A nanobody against a putative phospholipid-binding protein

The starting design is a 125-residue nanobody that lays CDR3, CDR2 and part of its framework against a helical face of the target, a putative phospholipid-binding protein. All structures here are models, and the effects on binding are computed estimates that no experiment has tested.

Target sequence: MIGQASTLDTGCATEAYDSVRTHLMERQIAHRAFGRIYDLHVDCSGGRVVLQGRCRTYHTKQLAHEAALDLAESSARVDNQIVVG

Starting nanobody: QVQLVETGGGLVQAGGSLRLSCAASGRTFSTLSIAWFRQAPGTEREFVALILTNGDTSYADSVKGRFVISRDNDKNMAYLQMNSLKSEDTAIYYCGAFRVNWGPGGRFTVSFHYWGQGTQVTVSS

Numbering runs sequentially along each chain, not by an antibody scheme. The binder's F37, F47, L52, F98, V100, V110, F112 and W115 cover a largely nonpolar strip formed by target A16, Y17, V20 and L24, while binder F108 rests against target R21, L24, M25 and Q28. Around them, binder D56 and R107 form salt bridges with target R27 and D70, and the backbones of binder G105 and G106 hydrogen-bond to target R32 and Q28.

Every mutation is in the binder. Each variant is made from, and compared with, the best design so far, initially the starting one.

What happens with F98→L, P104→G and R107→T in CDR3? The variant is predicted to bind worse. Leucine only grazes target V20, where phenylalanine sat firmly, and threonine gives up the salt bridge to target D70. Position 104 has no steady contact either way. The pose shifts, bringing binder L52 and D56 against target R27. Either loss could matter, but their effects cannot be separated.

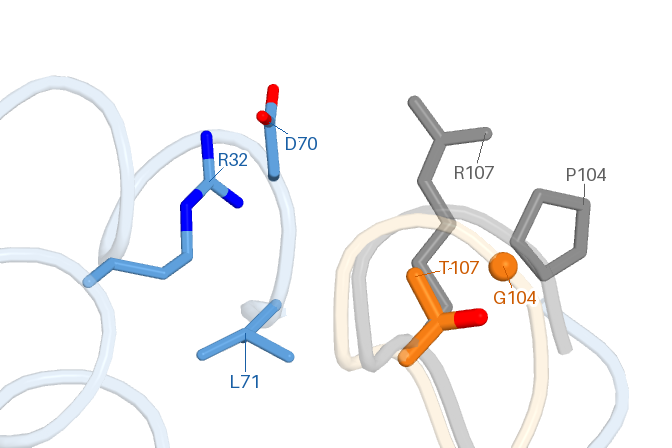
R107→T and P104→G near target R32, D70 and L71, with old side chains in gray, new ones in orange and target residues in blue. Here and below, any dashes link polar atoms that lie close in one sampled model; the discussion ignores those that don't recur across predictions.

What does F112→L do? Predicted binding is essentially unchanged. The smaller leucine loses the ring's contacts with target A16, Y17 and V20. As the pose shifts, binder H113 meets target Y17, and binder L50 replaces L52 against target L24, which may compensate. The starting design stays.

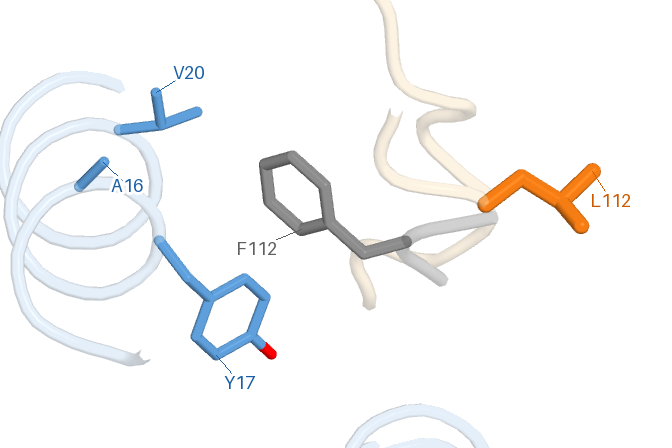
F112→L with target A16, Y17 and V20.

How does F108→Y, an added hydroxyl, fare? Predicted binding is reduced. Tyrosine still lies against target R21, L24 and M25 and hydrogen-bonds to the backbone of R21 and M25, but it loses target Q28 and the pose moves. The new bonds may not repay the cost of burying a polar group.

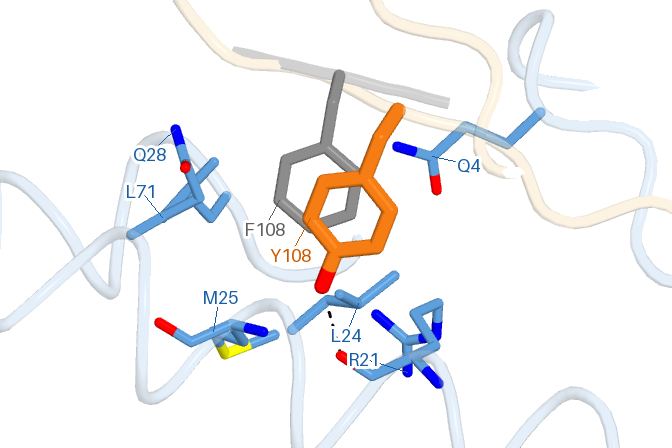
F108→Y among target Q4, R21, L24, M25, Q28 and L71.

What about R107→S with F112→P? This pair is predicted to bind worse. Serine cannot replace the salt bridge to target D70 and only brushes target R32 and L71. In a shifted pose, proline leaves target A16, Y17 and V20 for a faint touch on S6 and T7. The lost charge pair is a plausible cause, though proline may also distort the loop.

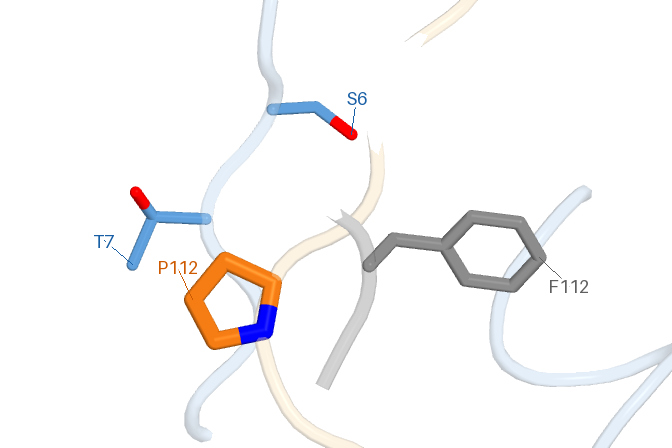
F112→P near target S6 and T7, with the old binder laid onto the new pose.

What comes of S58→V in CDR2 with F108→H? Predicted binding falls. Valine touches target H23 but cannot keep serine's hydrogen bond to it. Histidine holds target R21, L24 and M25 and gains a backbone hydrogen bond to R21, yet loses Q28 as the pose shifts. This resembles the tyrosine result and suggests that position 108 prefers a nonpolar ring, although valine may share the blame.

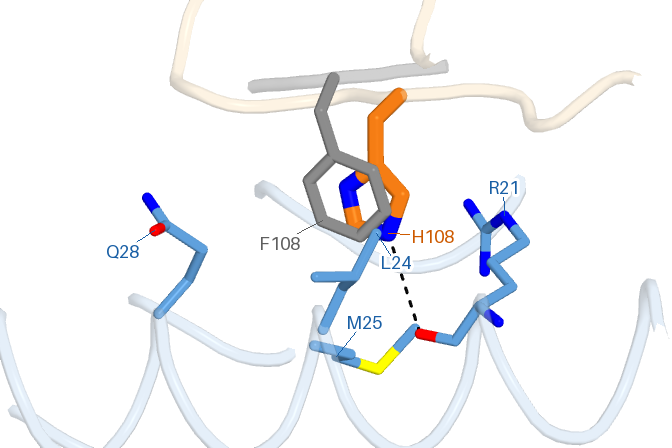
F108→H with target R21, L24, M25 and Q28.

How does the design respond to L50→I and V100→R? It is predicted to bind far worse, and the model finds no reliable pose. L50 had only skimmed target V20 and H23, while V100 rested on target L24. A long, charged arginine on that nonpolar patch is the likelier problem, but neither mutation is tried alone.

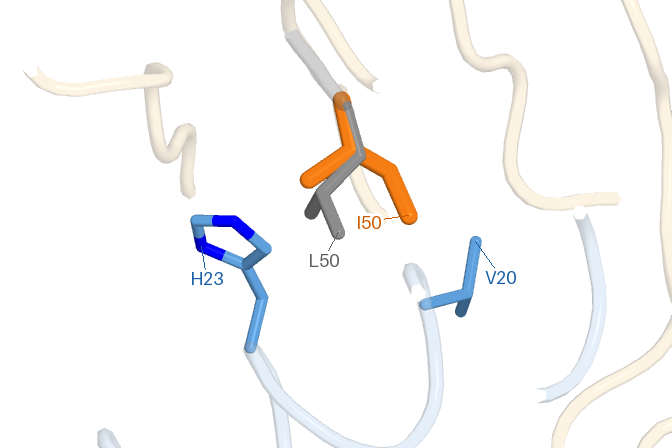
L50→I near target V20 and H23, with the variant laid onto the earlier design's pose.

What follows from R107→W and Y114→N? Predicted binding is reduced. Tryptophan leans on target L71 and makes a backbone-to-backbone hydrogen bond with target D70, but the salt bridge is gone. Asparagine, replacing a residue with no steady contact, hardly reaches target Q4 and A5. The pose shifts, and binder G105 and F108 lose target R32 and Q28, respectively. Added bulk seems a poor substitute for the charge at 107.

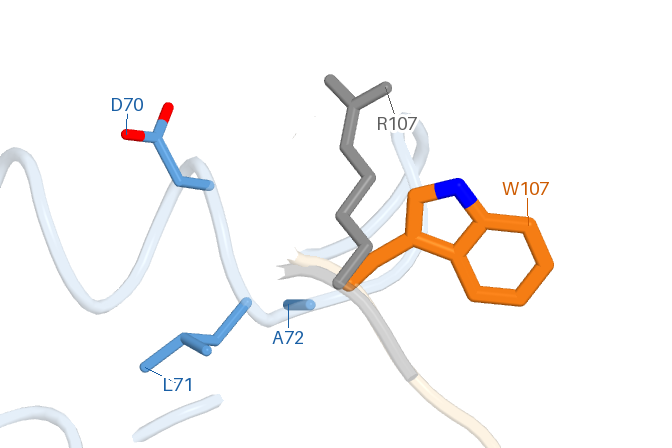
R107→W beside target D70, L71 and A72, with the old binder laid onto the new pose.

What do D56→E and H113→F bring? The variant is predicted to bind better and becomes the best design so far. The longer glutamate keeps the salt bridge with target R27 and also lies against that side chain. Histidine had only a faint contact with target T7, whereas phenylalanine settles on target A16 and V20, and neighboring binder F112 lets go of target Y17. Both changes suit their surroundings, so the credit cannot be divided.

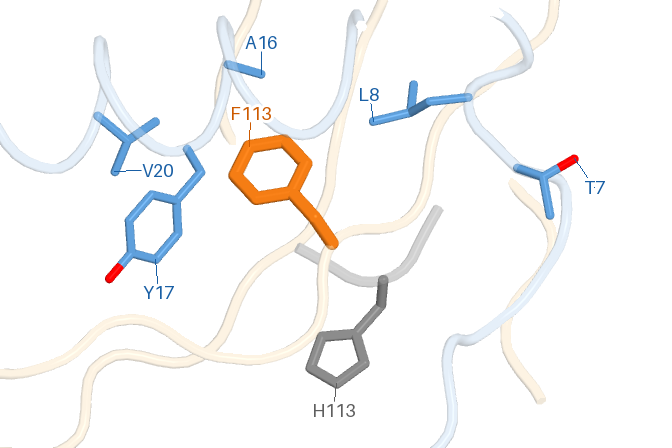
H113→F with target T7, L8, A16, Y17 and V20.

What is the effect of G106→P? Predicted binding stays about level. Proline preserves the backbone hydrogen bond to target Q28 and adds packing against target R32, D70 and L71. Binder G105 loses its hydrogen bond to R32, perhaps offsetting the gain. The mutation is not kept from this variant.

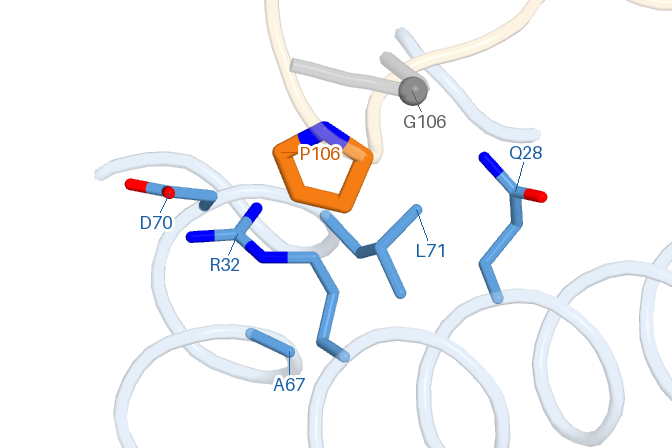
G106→P with target Q28, R32, A67, D70 and L71.

What happens when L50→N, F98→E and G105→Y come together? Predicted binding drops sharply, and no dependable pose emerges. Previously L50 lightly touched target V20, H23 and L24, F98 covered V20, and the G105 backbone bonded to target R32. The variant puts polar and charged groups by the nonpolar strip and a large ring in place of glycine, any of which could be disruptive.

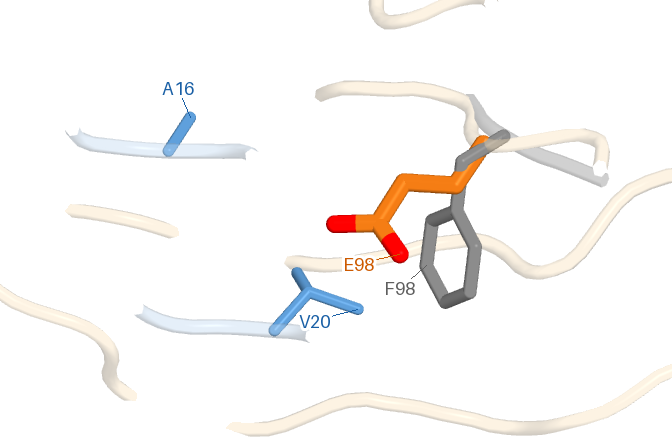
F98→E near target A16 and V20, with the variant laid onto the earlier design's pose.

How does F112→I fare? There is no appreciable change in predicted binding, and the mutation is set aside. In the best design so far, F112 only grazes target Q4, and isoleucine has no steady partner. With binder F113 on the nonpolar strip, position 112 appears to contribute little.

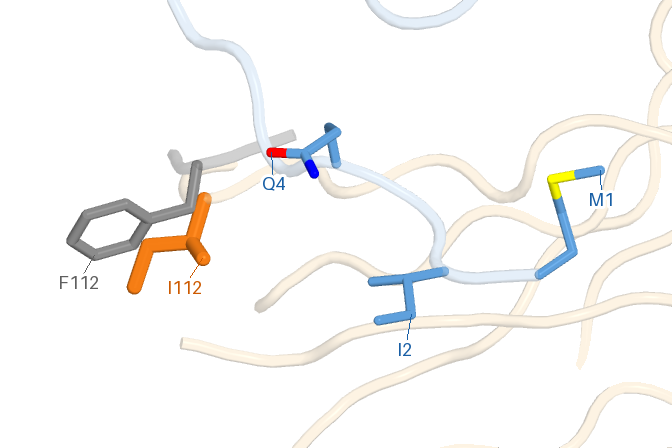
F112→I near target M1, I2 and Q4.

What does F98→E do alone? It is predicted to bind far worse, again without a reliable pose. This mutation is therefore enough to upset the modeled interface. It replaces a ring lying on target V20 with a carboxylate, which would probably have to shed water without gaining a charged partner.

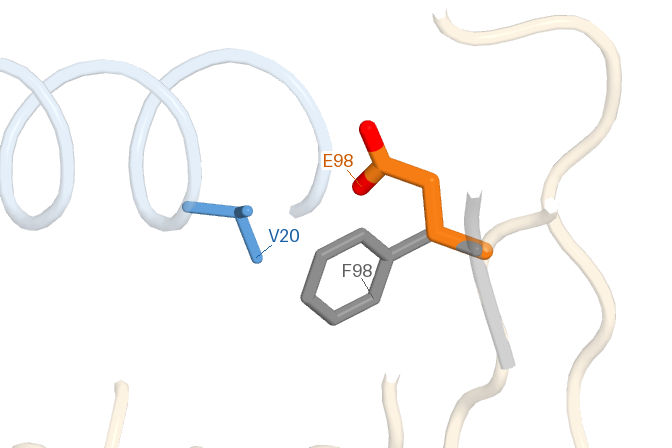
F98→E beside target V20, with the variant laid onto the earlier design's pose.

What about G106→P, V110→I and Y114→K together? Predicted binding is improved, and all three are carried forward. Proline again packs against target R32, D70 and L71 at the cost of binder G105's hydrogen bond. Isoleucine extends valine's contact with target Y17 to V20, R21 and L24, while lysine gives up tyrosine's contact with target Q4. The pose shifts, and binder L52 and W102 gain target R27. Since proline alone made little difference, isoleucine's wider reach is an appealing explanation, though it is not isolated.

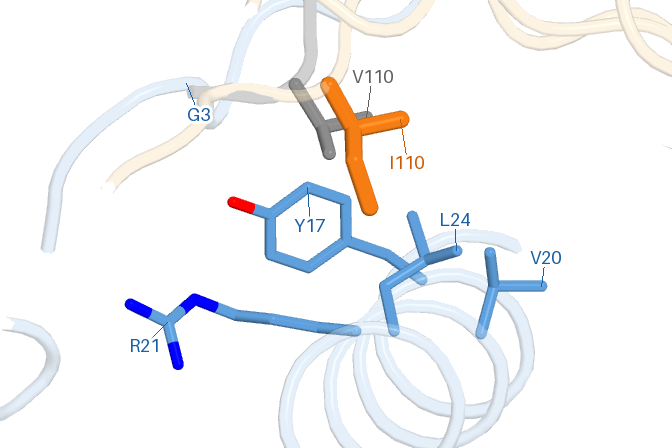
V110→I with target G3, Y17, V20, R21 and L24.

What results from F98→M? Predicted binding is much the same, so phenylalanine stays. Methionine still covers target V20, although binder I110 slips off target R21. A long nonpolar side chain can apparently stand in for the ring.

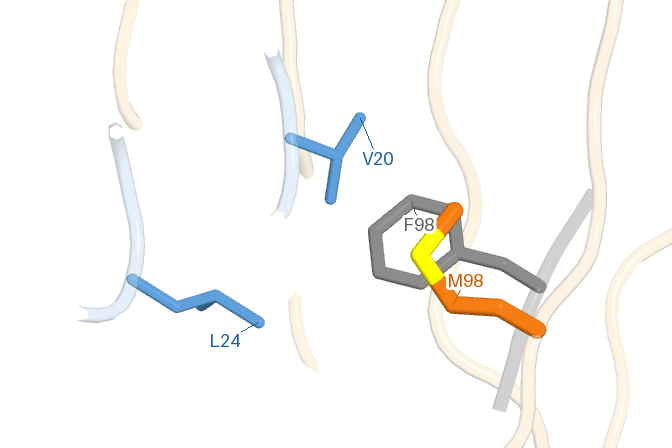
F98→M with target V20 and L24.

How do P106→W and F112→H fare? The variant is predicted to bind far worse. Tryptophan keeps the backbone hydrogen bond to target Q28 and the contact with R32, but loses D70 and L71. Histidine trades a light touch on target A5 for a backbone hydrogen bond to target D9. Tryptophan may be too large for proline's niche, but the contacts do not fully explain so large a drop.

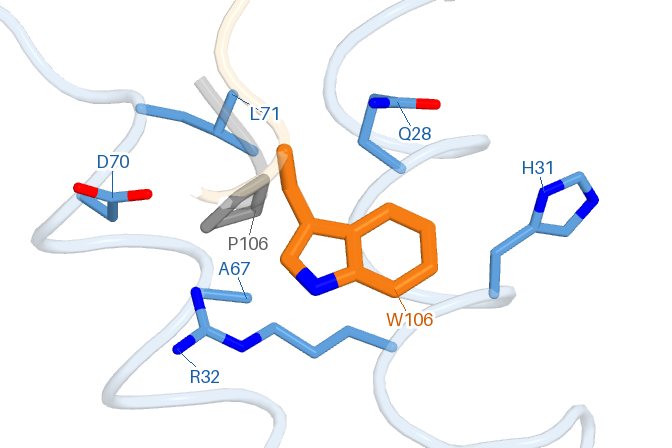
P106→W with target Q28, H31, R32, A67, D70 and L71.

What comes of Y59→D, P106→L and I110→V? Predicted binding is reduced. Position 59 only skims target H23 before and after. Leucine retains target Q28, R32 and L71, exchanging D70 for A67. Valine keeps target V20 but loses Y17, R21 and L24. That retreat fits a role for isoleucine, though the other mutations may contribute.

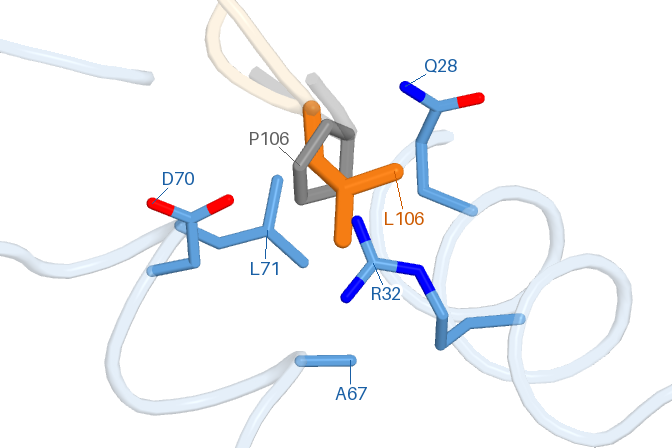
P106→L with target Q28, R32, A67, D70 and L71.

What does G105→S do? It is predicted to bind better and is kept. Glycine had only brushed target Q28 and R32, and serine restores the backbone hydrogen bond to R32, while binder R107 loses a hydrogen bond to the backbone of target D70. Because the restored bond comes from the main chain, serine may help by favoring a suitable loop shape.

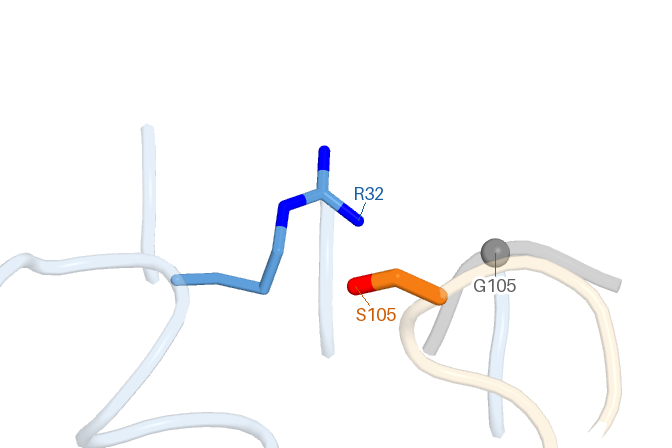
G105→S beside target R32.

This last variant is the best overall. It carries D56→E, G105→S, G106→P, V110→I, H113→F and Y114→K, has a confidently modeled interface, and is predicted to bind far better than the starting design.

Final nanobody: QVQLVETGGGLVQAGGSLRLSCAASGRTFSTLSIAWFRQAPGTEREFVALILTNGETSYADSVKGRFVISRDNDKNMAYLQMNSLKSEDTAIYYCGAFRVNWGPSPRFTISFFKWGQGTQVTVSS

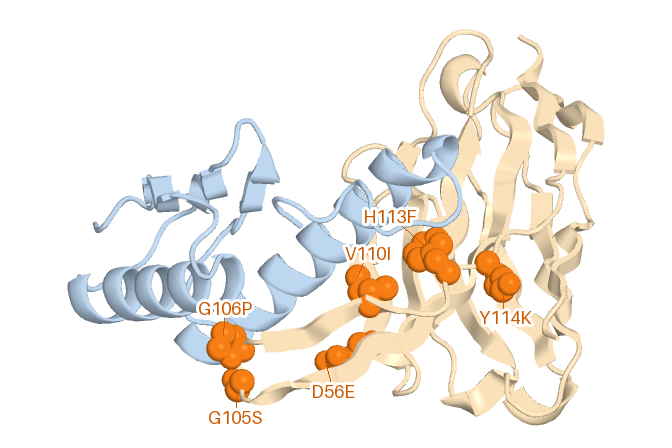
The whole final complex, with the target in pale blue, the binder in pale orange and side chains that differ from the start as orange spheres.

So what does this target want from a binder? The predictions favor nonpolar cover for target A16, Y17, V20 and L24. In this nanobody that means phenylalanine or methionine at 98, valine at 100, and phenylalanine at 108, which also reaches target M25 and Q28. Isoleucine at 110 and phenylalanine at 113 extend the cover, though each arrived with other mutations. Position 112 tolerates leucine or isoleucine.

Around that strip, the predictions favor an acid at binder 56 for target R27, serine at 58 for target H23, and arginine at 107 for target D70. Compact residues at 105 and 106, best as serine followed by proline, let the backbone bond to target R32 and Q28.

The clearest things to avoid are a negative charge at 98 and a polar ring at 108. Arginine at 100, bulky residues at 106 and removal of the charge at 107 also accompany reduced predicted binding, though only in variants with other changes. Extra contacts alone do not assure a predicted gain, particularly when they displace existing ones.